# Designing a nanobody against a putative Nocardia dehydrogenase

Target, a putative dehydrogenase from Nocardia: MRAQPTALEWVDWDGCAVDSELAMVRRLGRRLGYVVVSPPEESRLGPVELVRVLDVDAVIVPSPGHLHALTVDLLMHLVDVESV

Starting nanobody, numbered sequentially along the chain: QVQLVESGGALVQPGGSLRLSCAASGFTVSSYTMRWYRQAPGKEREWVAAIRRHGREPTYEDSVKGRFTISRDDARNTVYLQMNSLKPEDTAVYYCAANVFYYDPSSGNYRNDEHWGQGTQVTVSS

Predicted starting complex, target first:
């Protein structure tokens, strides 16, 4: 049986509202049918590298501004990109 | 203009089958992940199935696995939900949806637009 699809949550680390943004991302992930996963605490990898390492099916962000446009373009060749 | 139109909902007896269709216009269904949802009266809308724009297998909510099959016909730009072994608890309005993530040159940024159909009623009753 195919396991349930996974989505990497990605938020700007400098934001004051990180907890509320993560809550919105996690709710969206559940609504879209994903199990949401976080970057490993020790990781310094960016989202393109993490997508490959974690083999997720999607990346979810609170808004498109959490990713540079070139990063979005690279991600969209690998996975779905979703935002709240 | 993006438009999604569901059809095929009907009244059926338990154990019966139905095939729902979602005709899309304004975008190509193979370019985006397409999803089916359902909403029973007084309940929250719930995800049912997804078919990916990448070559990964379709995914299903646990209660419909083995009974429902999502598929796509690129020539007709249409997504289907084949529903077999229907149960009374499958009674709901079924919705087709797409999240269209695209670059907007007028704003210079990516946007995420969520599109829904109007829904089609499926009733499973003896």
């Amino acid at each position: 049986m195919r396991a349930q699809p996974t989505a990497l949550e990605w938020v700007d680390w400098d934001g004051c509202a990180v907890d509320s943004e993560l809550a919105m991302v996690r709710r969206l992930g559940r609504r879209l049918g994903y199990v949401v996963v976080s970057p490993p605490e020790e990781s310094r990898l960016g989202p393109v590298e993490l997508v490959r390492v974690l083999d997720v099916d999607a990346v979810i962000v609170p808004s498109p501004g959490h990713l540079h446009a070139l990063t979005v373009d690279l991600l969209m060749h690998l996975v779905d990109v979703e935002s709240v | 203009q993006v438009q999604l139109v569901e059809s095929g909902g009907a009244l059926v007896q338990p154990g019966g089958s139905l095939r729902l269709s979602c005709a899309a216009s304004g975008f190509t269904v193979s370019s985006y992940t397409m999803r089916w949802y359902r909403q029973a009266p007084g309940k929250e809308r719930e995800w049912v199935a997804a078919i990916r724009r990448h070559g990964r297998e379709p995914t299903y909510e646990d209660s419909v696995k083995g009974r429902f099959t999502i598929s796509r016909d690129d020539a007709r730009n249409t997504v289907y939900l084949q529903m077999n072994s229907l149960k009374p608890e499958d009674t709901a309005v079924y919705y087709c949806a797409a999240n269209v993530f695209y670059y907007d040159p007028s704003s210079g940024n990516y946007r995420n637009d969520e599109h829904w159909g109007q829904g089609t009623q499926v009733t499973v009753s003896s």

All structures and binding outcomes here are computed, and none has been measured.

## CDR2, CDR3 and the target surface around M76

Q: What happens when the binder takes H to I at position 54, G to R at 55, N to T at 99 and F to L at 101?

A: Predicted affinity increases, and this design becomes the template for further replacements. I54 keeps histidine's contact with target V79 but loses L78. L101 retains target M76 and V81, giving up P64 and V72. T99 only grazes target E82, which N99 hydrogen-bonded, and position 55 still lacks a steady partner. Binder R52, R53 and Y110 gain packing, so the smaller side chains may let their neighbors settle, though no single replacement can be credited.

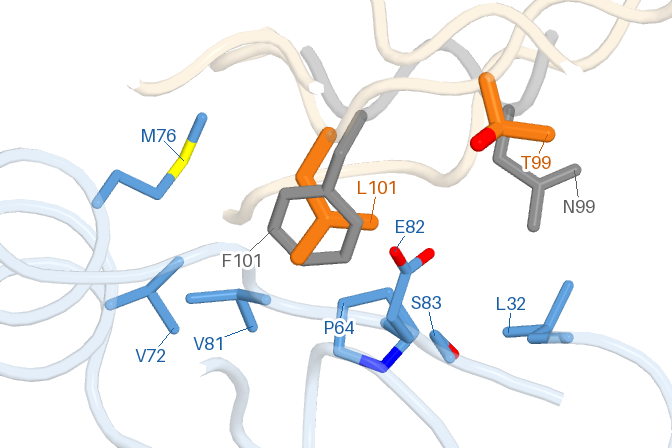
F to L at 101 and N to T at 99 near target M76, V81 and E82, with old side chains gray, new ones orange and target residues blue. Here and below, any dashes link polar atoms that lie close in one sampled model; some don't hold up in repeat predictions, and the text doesn't count them.

Q: How about R to H at position 53, I to L at 54, L to Y at 101 and Y to S at 103?

A: The calculation strongly disfavors this design and finds no reliable pose. In the template, R53 forms a salt bridge with target D80 and hydrogen-bonds to the backbone of M76 and V79. Histidine probably cannot do both, although packing on target V79, V81 and A69 is also at stake.

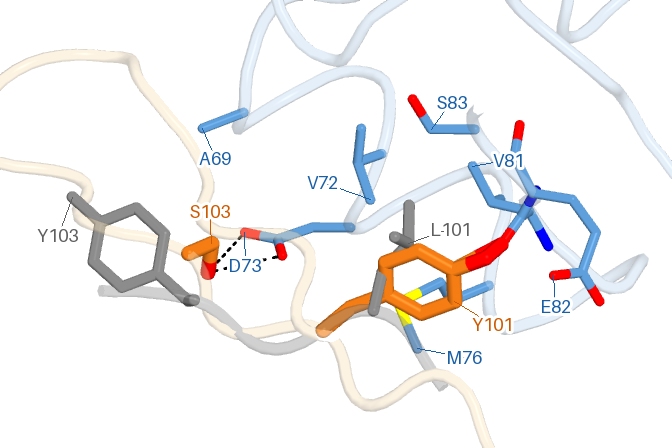
L to Y at 101 and Y to S at 103, beside target A69, M76 and V81.

Q: What follows from V to L at position 100 with L to V at 101?

A: Predicted affinity decreases. Position 100 merely brushes target M76 either way. V101 keeps target V81 and adds P64, E82 and S83, but leaves M76, perhaps the more valuable hydrophobic partner. Binder R55 gains salt bridges, while R56 loses one and Y110 lets go of target D73.

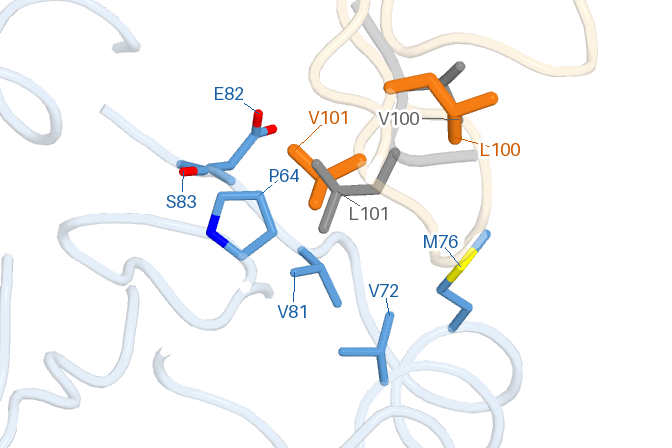
V to L at 100 and L to V at 101, with target P64, M76 and V81.

Q: And R to F at position 52, R to K at 53, I to H at 54 and Y to W at 103?

A: These are expected to hurt. No dependable complex emerges, so we reason from the template, where the arginines pair with target D57 and D80. Phenylalanine has no charge, and lysine offers fewer hydrogen-bond donors.

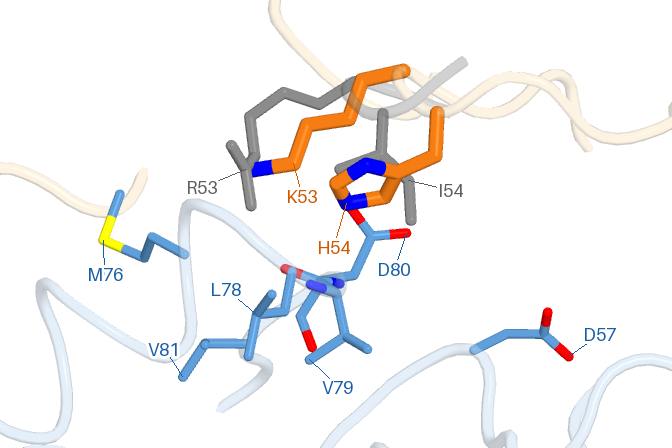
I to H at 54 and R to K at 53, near target V79 and D80.

Q: Suppose I to N at position 54 accompanies L to V at 101?

A: Predicted affinity decreases sharply, and the binder's placement becomes uncertain. I54 rested on target V79, a hydrophobic neighbor that probably suits polar asparagine poorly. Shortening L101 may add to the cost.

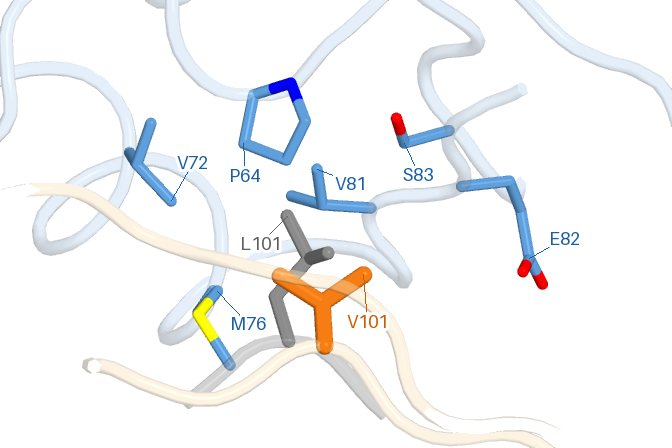
L to V at 101, facing target M76 and V81.

## The target helix at A69 and the acidic patch at D57

Q: What comes of I to V at position 54 and Y to R at 110?

A: The pair is disfavored by the calculation, with no convincing pose. Binder Y110 lay across target A69, V72, D73 and M76, hydrogen-bonding to D73. A flexible, charged arginine may cover this largely nonpolar helix face less well, and valine has less reach toward target V79.

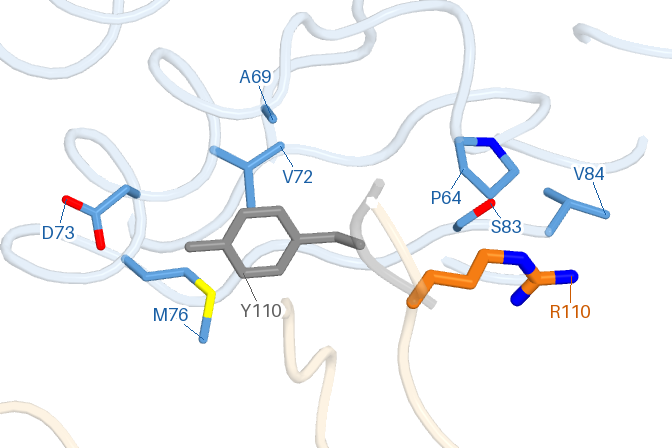
Y to R at 110, beside target A69, V72, D73 and M76.

Q: How does the binder fare with R to D at position 52, R to M at 53, E to F at 57 and T to F at 59?

A: This set is expected to hurt badly. Its geometry is unresolved, but charge is a plausible cause: the arginines paired with target D57 and D80 are gone, and an aspartate is introduced near those acids. Binder E57 had only grazed target R2, while T59 rested on P5.

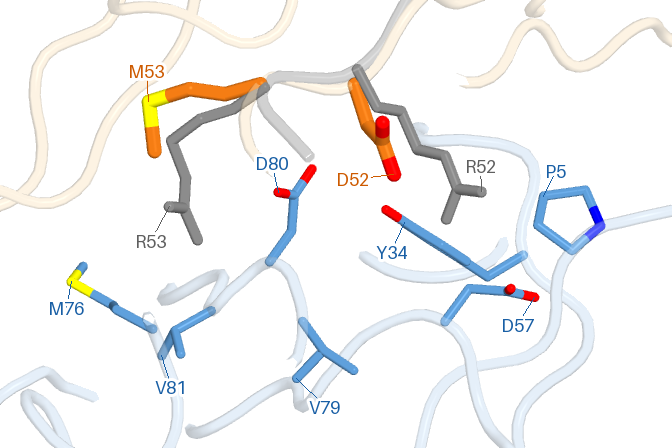
R to D at 52 and R to M at 53, with target D57 and D80.

Q: What about R to H at position 52 with Y to F at 110?

A: The modelled interface improves, making this the template. F110 covers the same helix face without the hydrogen bond to target D73. H52 gives up the salt bridge to target D57, while binder R55 now engages target D55 and V56. A shorter residue at 52 may make room for that arginine, but the two replacements are not separated here.

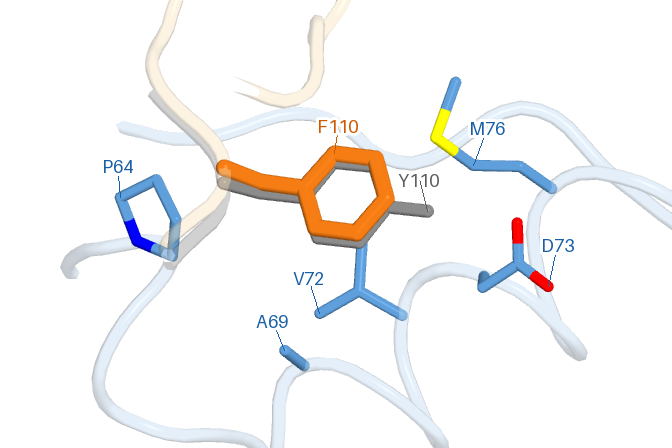
Y to F at 110, against target A69, V72, D73 and M76.

Q: Where do I to N at position 54 and F to Y at 110 lead?

A: Predicted affinity decreases steeply, and no pose is trustworthy. The template's I54 touches target H77, L78, V79 and D80. Since earlier templates accommodated Y110, asparagine is the likelier cause.

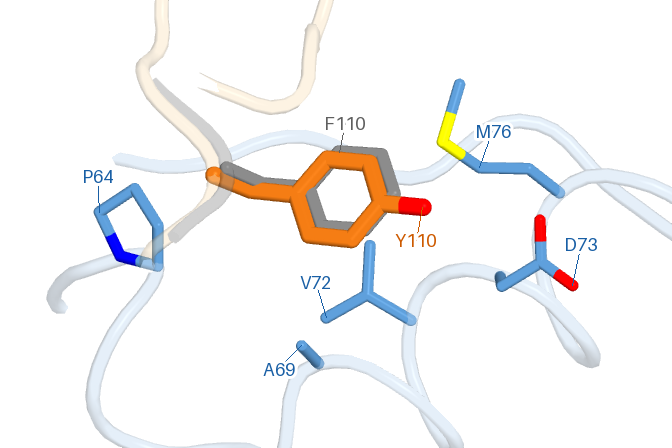
F to Y at 110, near target V72, D73 and M76.

## CDR3 beside target P64 and the D80 to S83 strand

Q: What is the effect of V to G at position 100 and R to K at 111?

A: The calculation strongly favors this design, which becomes the template. The contacts do not explain why. Position 100 trades a glancing contact with target M76 for equally faint ones with V81 and E82, position 111 still skims target P64, and binder I54 loses target L78.

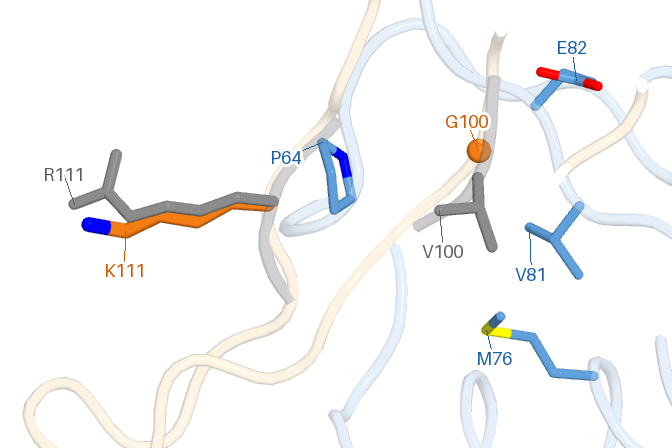
V to G at 100 and R to K at 111, with target P64, M76, V81 and E82.

Q: And L to P at position 101 with Y to T at 102?

A: The modelled interface deteriorates greatly. L101 spanned target P64, M76 and V81, whereas proline reaches only M76 and may also constrain the loop. Position 102 has no stable contact either way. Binder F110 picks up target P64 and V81, apparently without compensating.

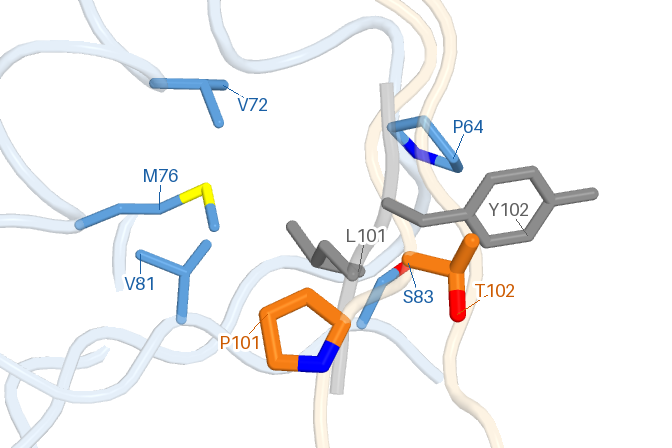
L to P at 101 and Y to T at 102, near target P64, M76 and V81.

Q: What if R to Y at position 56 joins N to Y at 112?

A: Predicted affinity decreases by a wide margin. Y56 loses arginine's salt bridge to target D57 and finds no substitute. Y112 gains target P64 and a hydrogen bond to E82, but sacrifices the bond to the S83 backbone. The lost polar pairings seem to outweigh the added packing.

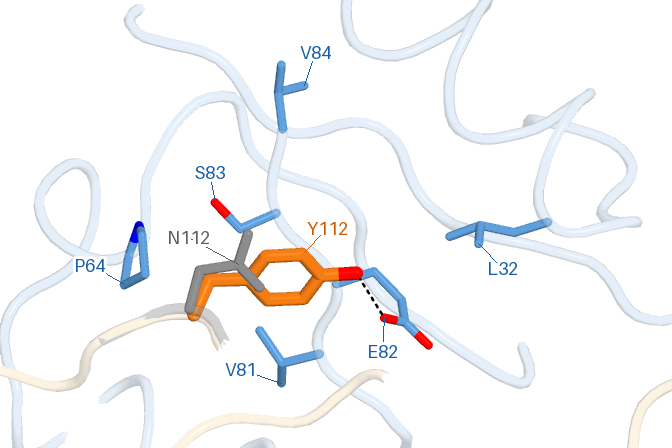
N to Y at 112, beside target P64, E82 and S83.

## Contacts around target L32, D80, V81 and E82

Q: How do R to F at position 35 and P to L at 58 fare?

A: They are heavily disfavored by the calculation, leaving no credible pose. Binder R35 bonded to the backbone of target L32 and paired with E82, and a phenylalanine side chain can do neither. P58 had no regular partner, which points to position 35, although replacing proline could alter the loop.

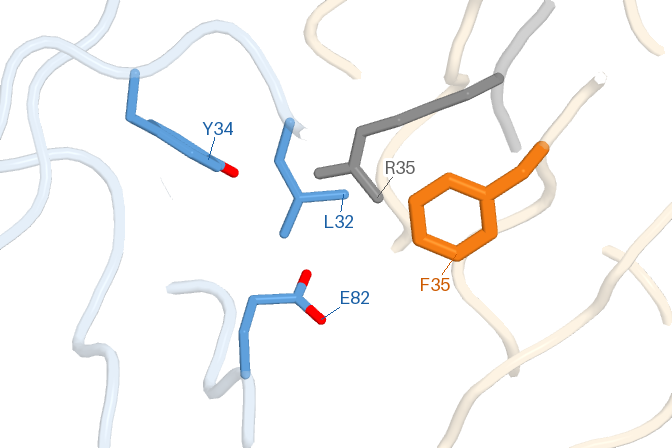
R to F at 35, with target L32, Y34 and E82.

Q: What do R to V at position 53 and E to Q at 114 do?

A: The modelled interface deteriorates. V53 bonds to target D80 through its own backbone, but loses arginine's salt bridge and its bonds to target M76 and V79. Neutral Q114 gives up the salt bridge to target R31. Either loss could be responsible.

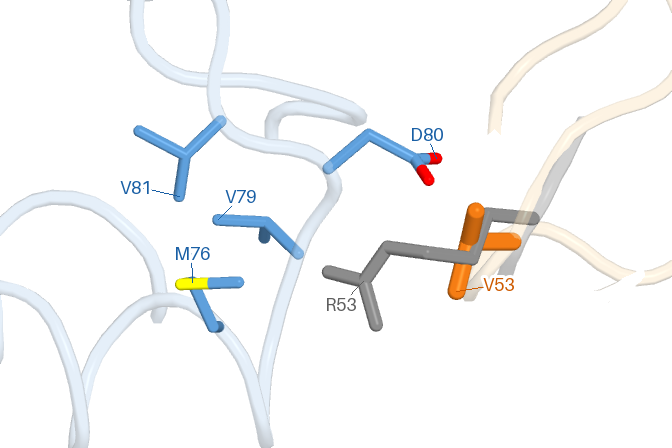
R to V at 53, near target M76, V79 and D80.

Q: Suppose the design has T to Y at position 33, I to V at 54, R to T at 55 and F to Y at 110?

A: The combination is expected to hurt severely, and it cannot be placed with confidence. Binder T33 hydrogen-bonded to target D80, where tyrosine may be too bulky. Threonine also cannot reproduce R55's salt bridges to target D55 and D57.

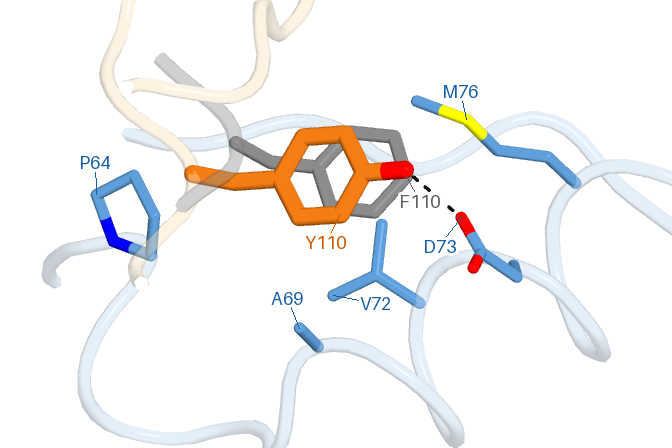
F to Y at 110, facing target A69, V72 and D73.

Q: What results from L to R at position 101 and G to D at 108?

A: Predicted affinity decreases greatly, and the binder shifts. R101 keeps target V81 but loses P64 and M76, suggesting that charge fits this hydrophobic patch poorly. D108 loses glycine's faint contact with target A69.

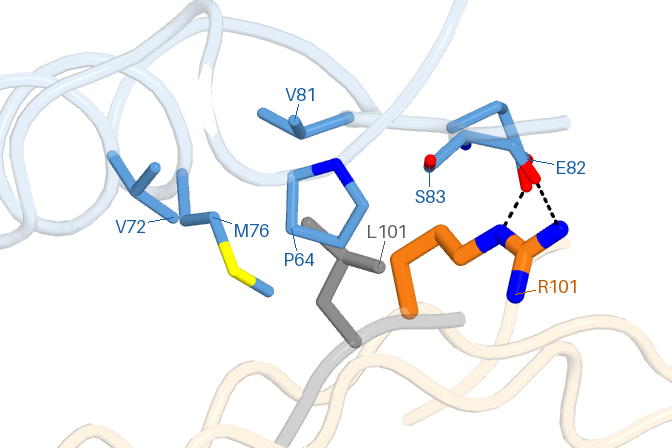
L to R at 101, with target P64, M76 and V81.

## The whole interface

The best design overall is: QVQLVESGGALVQPGGSLRLSCAASGFTVSSYTMRWYRQAPGKEREWVAAIHRIRREPTYEDSVKGRFTISRDDARNTVYLQMNSLKPEDTAVYYCAATGLYYDPSSGNFKNDEHWGQGTQVTVSS

Strongly favored over the start by the calculation, it carries H52, I54, R55, T99, G100, L101, F110 and K111, and its interface is predicted with confidence.

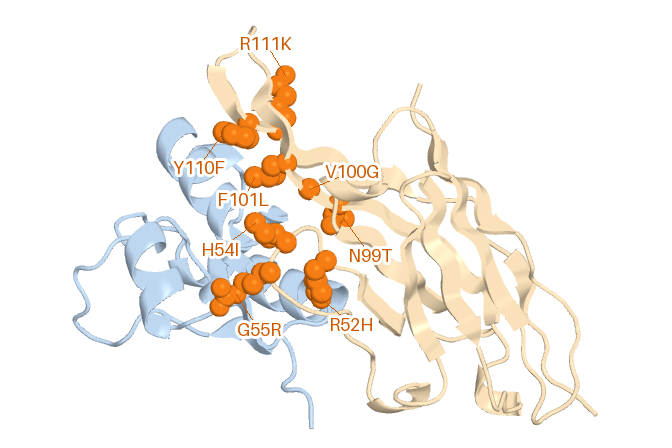
The final complex, with the target pale blue, the binder pale orange and side chains that differ from the start as orange spheres.

What does this target want from a binder? Because the replacements came in groups, each position's preference is an inference. The predictions favor hydrophobic side chains near target M76: isoleucine at 54 against V79, leucine at 101 across P64, M76 and V81, and phenylalanine at 110 along the helix.

Around these, they favor arginines facing the target's acids, with binder R35 at E82, R53 at D80, and R55 and R56 at the D55 and D57 patch. Binder E114 pairs with target R31, while the small polar T33, T99 and N112 hydrogen-bond to the target strand. Position 52 can do without arginine, and G100 with K111 is favored for reasons that remain unclear.

The predictions argue against designs that remove the charges at 35, 53, 55 or 56, put asparagine at 54 or arginine at 110, or exchange L101 for valine, proline, tyrosine or arginine.